Binding a Bacillaceae serine hydrolase with a 63-residue minibinder

The target is a serine hydrolase from Bacillaceae; the sequence shown may be one domain of it.

Target sequence: MKKQVLFIHSAGPQGGKQGSSPLIAYLQKSLSEDYHLSCPAMPNPENPSYASWKAILKEKLSELNGNVVLIGHSLGGSVLLKFLSEEACDLSISGLFVMGSPYWGLDKEWFNREFELSNDFSSRVSQITQIYLYQSRNDDVVPFSHFEHYEYKLPHAKTRVFENYGHLFQNDLPELVLDIESTR

Starting binder, the first baseline: MKMTKEERRAEILREIAELRAELAENDSYPAEYYIENGVKSKGMNRYLIEQRIAALEEELEEL

Structure prediction before any mutation:
Amino acid sequence: MKKQVLFIHSAGPQGGKQGSSPLIAYLQKSLSEDYHLSCPAMPNPENPSYASWKAILKEKLSELNGNVVLIGHSLGGSVLLKFLSEEACDLSISGLFVMGSPYWGLDKEWFNREFELSNDFSSRVSQITQIYLYQSRNDDVVPFSHFEHYEYKLPHAKTRVFENYGHLFQNDLPELVLDIESTR
Amino acid sequence: MKMTKEERRAEILREIAELRAELAENDSYPAEYYIENGVKSKGMNRYLIEQRIAALEEELEEL
Repeated sequence: MKKQVLFIHSAGPQGGKQGSSPLIAYLQKSLSEDYHLSCPAMPNPENPSYASWKAILKEKLSELNGNVVLIGHSLGGSVLLKFLSEEACDLSISGLFVMGSPYWGLDKEWFNREFELSNDFSSRVSQITQIYLYQSRNDDVVPFSHFEHYEYKLPHAKTRVFENYGHLFQNDLPELVLDIESTR
Repeated sequence: MKMTKEERRAEILREIAELRAELAENDSYPAEYYIENGVKSKGMNRYLIEQRIAALEEELEEL
């Protein structure tokens, strides 16, 4: 049976070289046939709401079974963490990847209460033993301080810090494939 | 709707110029403006404008 991987994309336009599309294309090319990658189109990506993204996420998770890997890019990572910290989920999550994601409310430029995590969110996701935090230092969208704050809140998470992948992680990313494979 | 390459190029350049003006306007407001007036977060709004520009620049390269 194929290992299920669910990818939640970034806000904004998708396709071509935009948004999460290069990273998704890389994963489609690079994951072995042992994996099934699902990349649902999230609603209204240029004006997202947590409620509408949560509804689709809940629907897609209900279609999965067994052990799953969850990957969230930018807003997608923020949404996954919020969902998993607030909602019941019967799936066994073998890995959670949070990639270049804003920590909503950490500073005034990234303020939107819809996407904020509670102060105790980390205890609510503690059953997920394989959490990965990915960040590039040259990300000019999400400040590195947001990654540092995630690291502070999730001290058991594994981290990957890159120098030149930007916000979109557009280059080949073999570390991601290796880390996914390690969550077996 | 049929548009020549030249017409589409001109349209793309106008749209990019408008988005760059919108980006400059976004950058001119402090973050408190966005919080107080219930608009999108300043950081997300900046990102979304930049992504729309990038999409148009990609199309322009392909003309």

Every structure and every binding outcome below is a computer prediction; nothing here was measured.

1. Candidate 1 carries E32W/L48I/Q51Y. In the baseline, binder E32 on helix 2 packs against target K108 and forms a salt bridge with it. On helix 3, L48 touches target A11 and E46, and Q51 rests on target P13. Should the binder carry E32W/L48I/Q51Y, its predicted affinity for the target will fall sharply. The model finds no placement it trusts, so no new contacts can be read. One plausible factor is E32W, which removes the negative charge facing K108, but the three mutations are not separated. The starting design remains the baseline.

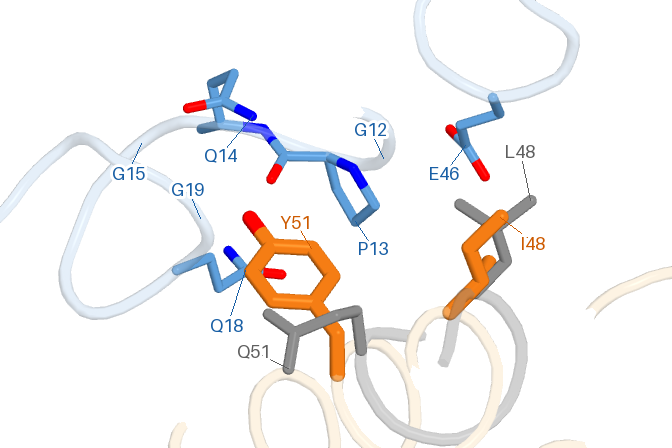
Close-up of Q51Y and L48I laid onto the earlier design's pose, with old side chains in gray, new ones in orange and target residues G12, P13, Q14, G15, Q18, G19 and E46 in blue. Only one of the repeated predictions is pictured each time, with dashes for its possible hydrogen bonds; only those that persist from model to model count as bonds in the text.

2. Candidate 2 carries E36R/Q51M/R52Q. Binder E36, on helix 2, has no steady contact with the target. Q51 packs on target P13, and R52, also on helix 3, makes a salt bridge with target E46. Note: E36R/Q51M/R52Q is expected to weaken the complex with the target. M51 still packs on P13, while Q52 only grazes P13 and E46. Binder M44 and Y47 pick up contacts at target S10 and A11, but these do not offset the loss. A likely contributor is R52Q, since neutral glutamine cannot pair with the charge of E46. The baseline stays.

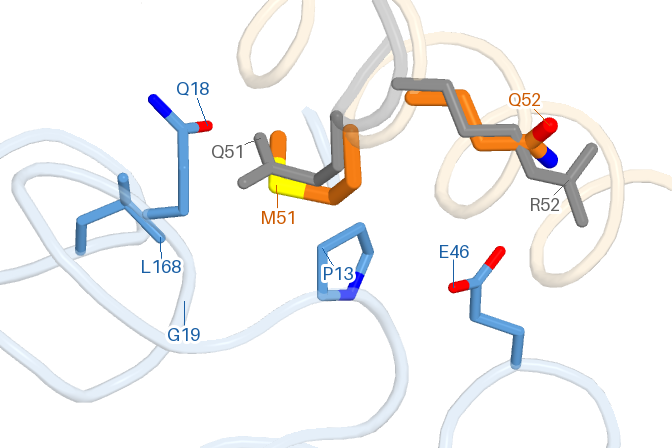
Close-up of Q51M and R52Q, with target residues P13, Q18, G19, E46 and L168.

3. Candidate 3 carries Q51M alone, so position 51 can be judged by itself. The old glutamine packs on target P13. With Q51M introduced, the predicted affinity of the binder for the target falls. M51 keeps the P13 contact, and no other contact changes, so the contacts do not explain the drop. The result does suggest that Q51M contributes to the loss seen with candidate 2. The baseline stays.

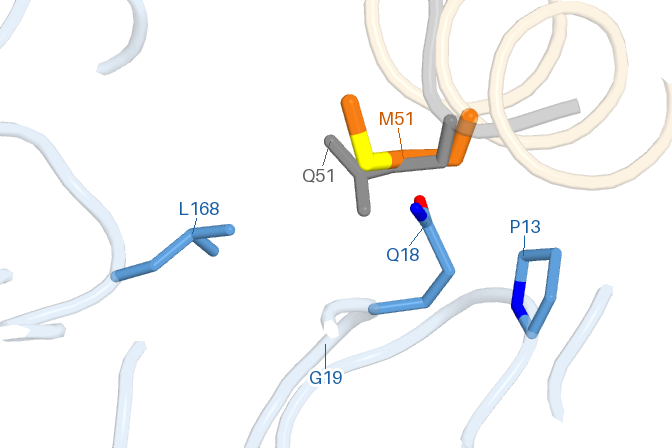
Close-up of Q51M, with target residues P13, Q18, G19 and L168.

4. Candidate 4 carries E32Y/Y47I/E58D. Binder E32 holds its salt bridge with target K108. Y47, on helix 3, packs on target V141 and H167. E58, further along the same helix, packs on target K17 and hydrogen-bonds to its backbone. Quick pass on E32Y/Y47I/E58D: it seems to hurt binding badly, by prediction. No reliable pose emerges, so the new side chains have no contacts to report. Y47I may be part of the problem, because it gives up the aromatic ring beside V141 and H167, but the set does not isolate it. The baseline stays.

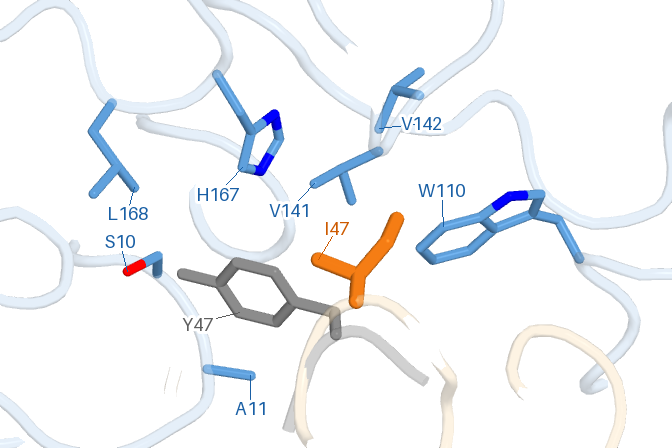
Close-up of Y47I laid onto the earlier design's pose, with target residues S10, A11, W110, V141, V142, H167 and L168.

5. Candidate 5 carries S41P/G43R/R52A. Binder S41 sits in the loop before helix 3 and packs on target W110. G43, at the start of that helix, pairs backbone to backbone with target E109. R52 forms the salt bridge with target E46. Should the binder carry S41P/G43R/R52A, its predicted affinity for the target will fall sharply. Again the model cannot settle the binder with confidence. R52A plausibly contributes, since alanine has no charge to offer E46, though the loop changes could matter as much. The baseline stays.

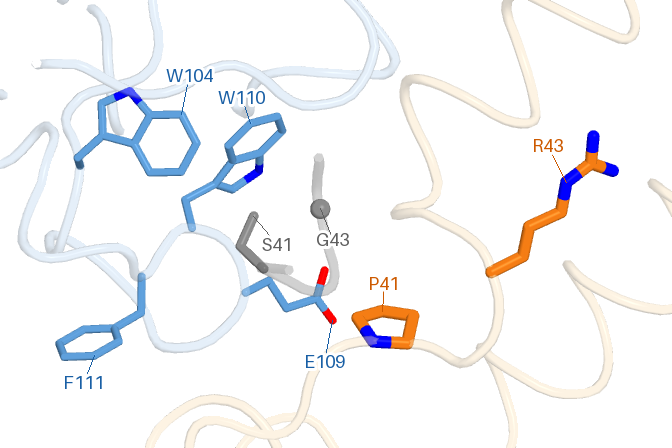
Close-up of S41P and G43R laid onto the earlier design's pose, with target residues W104, E109, W110 and F111.

6. Candidate 6 carries K40T/K42R/Y47V. Binder K40, in the loop, packs on target N47 and hydrogen-bonds to the backbone of E46. K42 packs on target E109 and also pairs with it backbone to backbone. Y47 packs on V141 and H167. Note: K40T/K42R/Y47V is expected to weaken the complex with the target severely. The predicted pose is too uncertain to read contacts from. K42R keeps the positive charge, so suspicion falls more naturally on K40T or on Y47V, which swaps an aromatic ring for a small aliphatic group. The baseline stays.

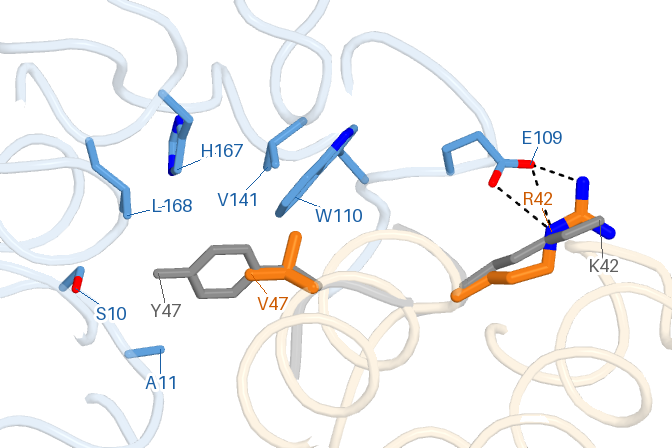
Close-up of Y47V and K42R, with target residues S10, A11, E109, W110, V141, H167 and L168.

7. Candidate 7 carries S41G/R52Q. Binder S41 packs on target W110, and R52 holds the salt bridge with target E46. With S41G/R52Q introduced, the predicted affinity of the binder for the target falls. G41 gains a backbone-to-backbone hydrogen bond with target F111, and Q52 keeps only a marginal touch on P13 and E46. Nearby, K40 trades its contacts at E46 and N47 for a hydrogen bond to N47, and A55 now packs on P13. As with candidate 2, losing the charge pair at E46 is a reasonable suspect, but S41G may share the blame. The baseline stays.

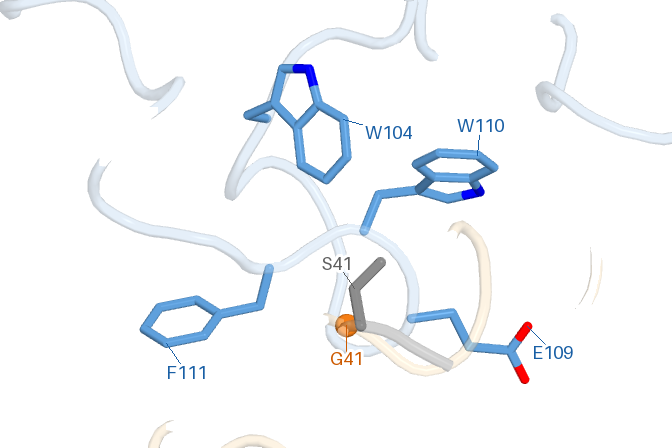
Close-up of S41G, with target residues W104, E109, W110 and F111.

8. Candidate 8 carries K40Q/L48I. Binder K40 packs on target N47 and hydrogen-bonds to the E46 backbone, while L48 packs on A11 and E46. Quick pass on K40Q/L48I: it seems to help binding, by prediction. Q40 makes only faint contact with target N47, P48 and N112, I48 keeps E46 but not A11, and K42 loses its backbone pairing with E109. The listed contacts shrink while the predicted binding improves, so they do not explain the gain, and the two mutations cannot be credited separately. Both are carried forward, and this candidate becomes the baseline.

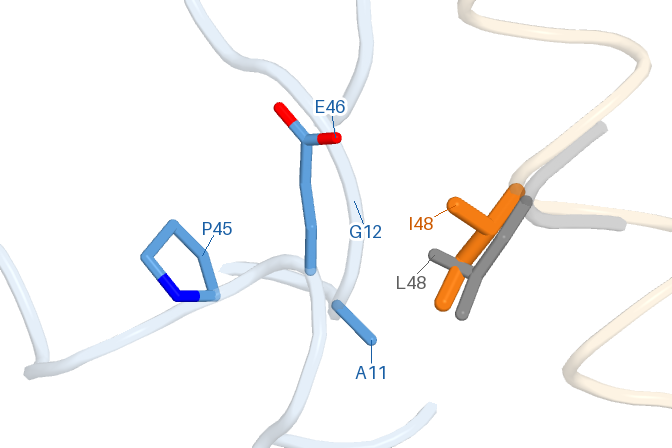
Close-up of L48I, with target residues A11, G12, P45 and E46.

9. Candidate 9 adds E32L/K42F/R52D to the new baseline. Binder E32 still pairs with target K108, K42 packs on target E109, and R52 pairs with target E46. Should the binder carry E32L/K42F/R52D, its predicted affinity for the target will fall sharply. No dependable pose is found. All three mutations disturb charge: E32L and K42F remove it, and R52D puts a negative side chain opposite the negative E46, which is expected to repel. Which of them does most harm is unknown. The baseline stays.

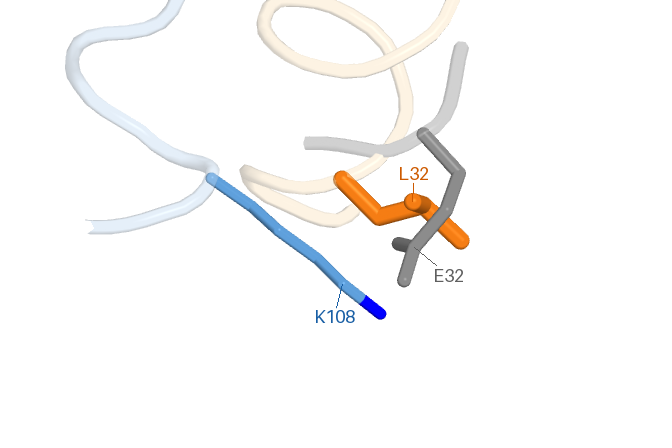
Close-up of E32L laid onto the earlier design's pose, with target residue K108.

10. Candidate 10 carries I35P/I48L/Q51M. Binder I35, on helix 2, packs on target K108 and F111. I48 packs on E46, and Q51 packs on P13 and hydrogen-bonds to the backbone of G19. Note: I35P/I48L/Q51M is expected to weaken the complex with the target severely. The model gives no trustworthy placement. Proline commonly disrupts helices, so I35P is a likely suspect, and Q51M already looks unfavorable on its own in candidate 3. The baseline stays.

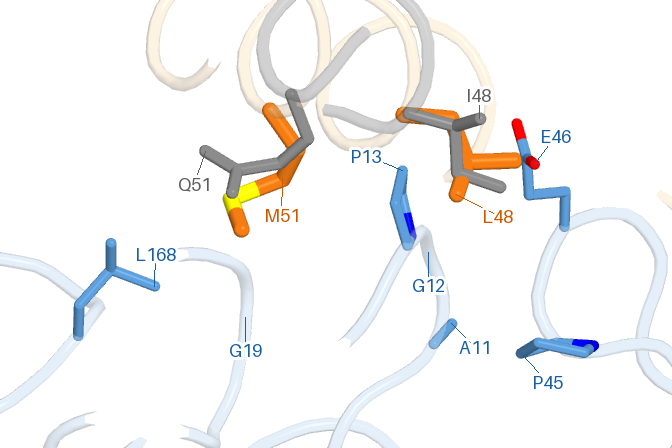
Close-up of Q51M and I48L, with target residues A11, G12, P13, G19, P45, E46 and L168.

11. Candidate 11 carries A31K/Y47L/A55T. Binder A31, on helix 2, packs on target K108 and E109. Y47 packs on V141, H167 and L168, and A55, on helix 3, packs on target Q18. With A31K/Y47L/A55T introduced, the predicted affinity of the binder for the target falls sharply. The pose is not confident, so the fate of these contacts is unclear. Y47L removes another aromatic ring, and A31K brings a positive charge near K108; either could contribute. The baseline stays.

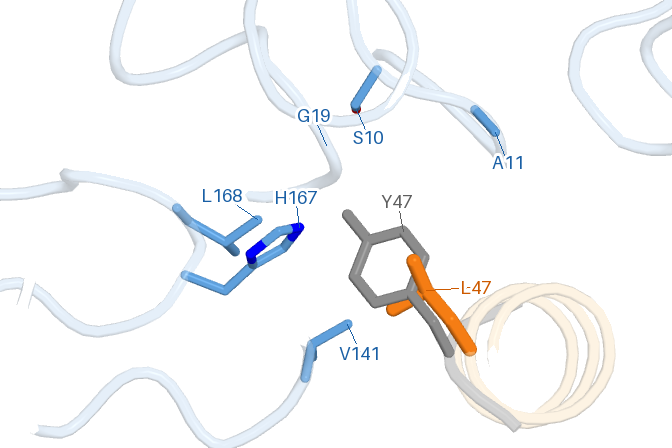
Close-up of Y47L, with target residues S10, A11, G19, V141, H167 and L168.

12. Candidate 12 carries E58R alone. Binder E58 packs on target K17, hydrogen-bonds to its backbone and also hydrogen-bonds to target Q18. Quick pass on E58R: it seems to hurt binding, by prediction. R58 still packs on K17 but loses both hydrogen bonds. Q51 also loses its bond to the G19 backbone, while I48 gains a contact with G12. The likely reason is charge: arginine and K17 are both positive. The baseline stays.

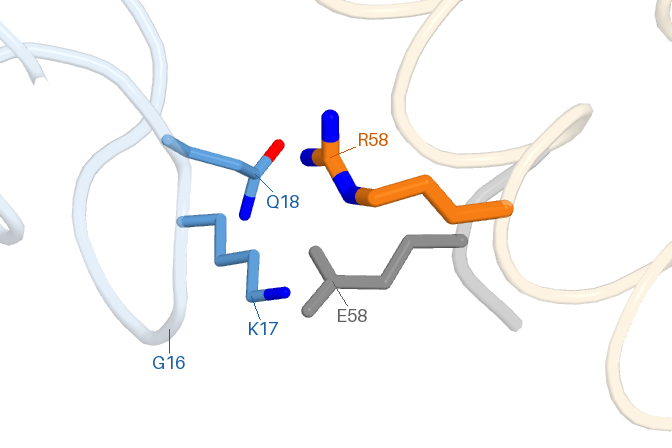
Close-up of E58R, with target residues G16, K17 and Q18.

13. Candidate 13 carries Q51T alone. Binder Q51 packs on target P13 and hydrogen-bonds to the backbone of G19. Should the binder carry Q51T, its predicted affinity for the target will hold about steady. T51 packs on P13 and Q18 without the hydrogen bond to G19, and binder S41 gains a contact with target W104. The new packing may compensate for the lost bond. With no clear gain, Q51T is not carried forward here, and the baseline stays.

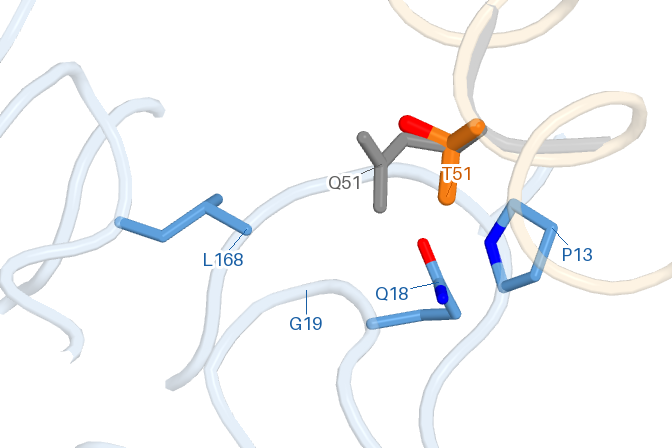
Close-up of Q51T, with target residues P13, Q18, G19 and L168.

14. Candidate 14 carries A55L alone. Binder A55 packs only on target Q18. Note: A55L is expected to strengthen the complex with the target. L55 reaches P13 and G15 as well as Q18. Around it, S41 gains a hydrogen bond to the E109 backbone, I48 touches G12, and Q51 hydrogen-bonds to Q18. The larger nonpolar side chain probably helps by covering more of the target surface. Since A55L is the only mutation, the predicted gain belongs to it. It is carried forward, and this candidate becomes the baseline.

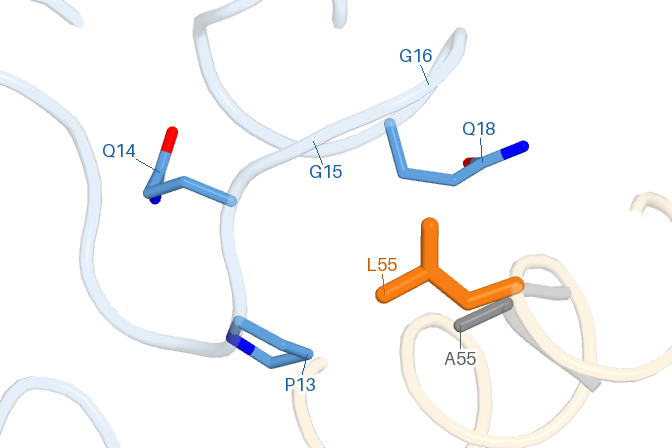
Close-up of A55L, with target residues P13, Q14, G15, G16 and Q18.

15. Candidate 15 carries Y34F/S41A/Q51T. Binder Y34, on helix 2, has no steady contact with the target. S41 packs on target W104 and W110 and hydrogen-bonds to the E109 backbone, and Q51 packs on P13 and hydrogen-bonds to Q18. With Y34F/S41A/Q51T introduced, the predicted affinity of the binder for the target rises. F34 still makes no steady contact, A41 keeps only W104, and T51 keeps only P13. Elsewhere, K42 gains a salt bridge with E109 and I48 a contact with A11. That charge pair may help, but the source of the gain is unresolved; Q51T alone is roughly neutral in candidate 13, on an earlier baseline. All three mutations are carried forward in a new baseline.

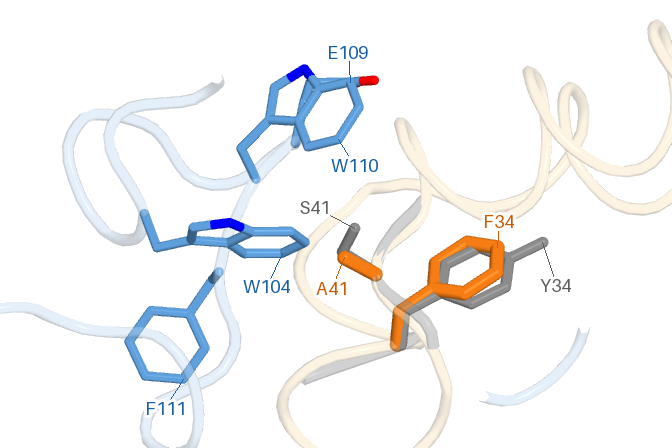
Close-up of S41A and Y34F, with target residues W104, E109, W110 and F111.

16. Candidate 16 carries K42R alone. Binder K42 packs on target E109 and forms a salt bridge with it. Quick pass on K42R: it seems close to binding-neutral, by prediction. R42 keeps both contacts, and binder R46 adds its own salt bridge with E109. Lysine and arginine share a positive charge, which fits the small effect, and the extra pairing brings no visible benefit. The baseline stays.

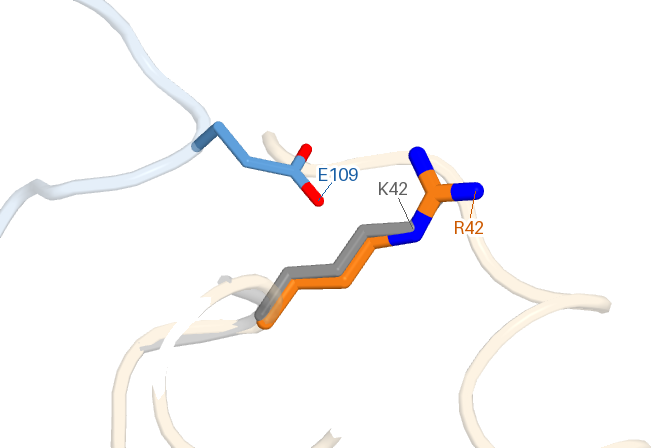
Close-up of K42R, with target residue E109.

17. Candidate 17 carries A54L alone. Binder A54, on helix 3 beside L55, packs on target Q18. Should the binder carry A54L, its predicted affinity for the target will hold about steady. L54 packs on Q18 and reaches nothing new. Extra nonpolar bulk seems to add little here, probably because it wins no further contact. The baseline stays.

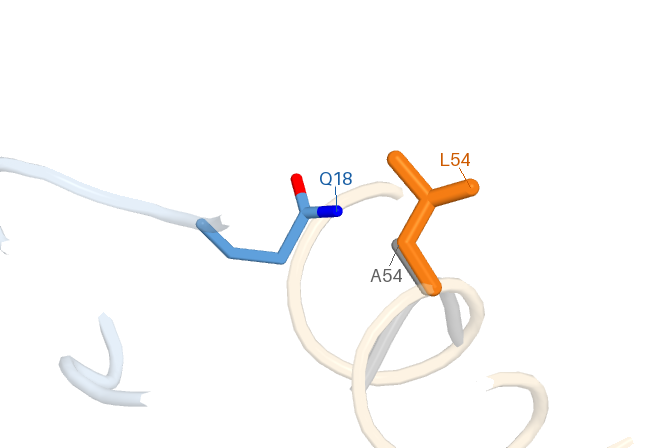
Close-up of A54L, with target residue Q18.

18. Candidate 18 carries Y47W alone. Binder Y47 packs on target V141, H167 and L168. Note: Y47W is expected to leave the complex with the target about unchanged. W47 keeps all three contacts, adds packing on G19 and hydrogen-bonds to the A11 backbone, while E58 now also packs on Q18. Both side chains are aromatic, which fits the similar result, though the contacts do not show why the additions bring no gain. The baseline stays.

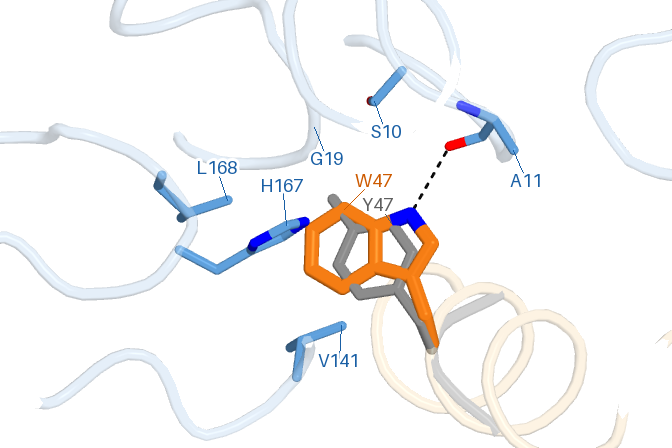
Close-up of Y47W, with target residues S10, A11, G19, V141, H167 and L168.

The best design overall is therefore candidate 15, which combines K40Q, L48I, A55L, Y34F, S41A and Q51T. It is predicted to bind far better than the starting design, with a confident interface.

Final binder sequence: MKMTKEERRAEILREIAELRAELAENDSYPAEYFIENGVQAKGMNRYIIETRIALLEEELEEL

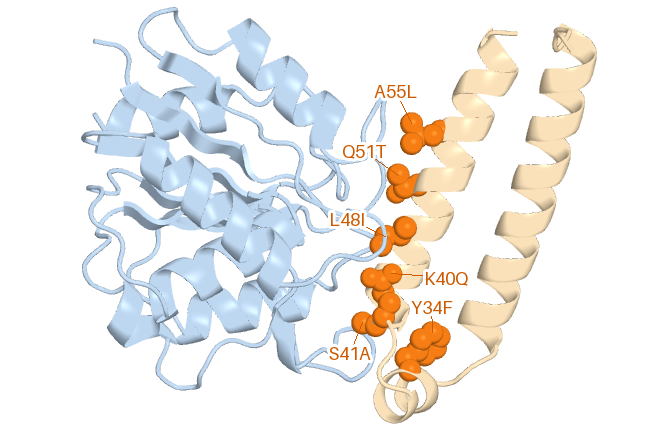
The whole final complex, with the target in pale blue, the binder in pale orange and the side chains that differ from the start as orange spheres.

What does this target want from a binder? The predictions favor matching its charges first. Binder E32 faces target K108, R52 faces E46, K42 faces E109, and E58 sits at K17 and Q18. At 42, arginine serves about as well as lysine. At 58, reversing the charge is unfavorable on its own. Every change tried at 32 or 52 accompanies a loss, always alongside other mutations, so keeping an acid at 32 and arginine at 52 is sensible rather than proven.

Position 47 appears to need an aromatic side chain against V141, H167 and L168. Tyrosine and tryptophan are predicted to be about equal, while isoleucine, valine and leucine appear only in combinations that fail badly. Position 55 favors a larger nonpolar residue: leucine there gives the clearest single gain, across P13, G15 and Q18. The same change next door at 54 does almost nothing, so bulk pays only where it finds new surface.

At 51, threonine is tolerated and methionine is unfavorable, even though both touch P13. Glutamine at 40 and isoleucine at 48 arrive together in a gain, as do phenylalanine at 34, alanine at 41 and threonine at 51, so their separate merits remain open. Proline at 35 or 41, arginine at 43 and lysine at 31 all occur in failed combinations and are best avoided until tested singly.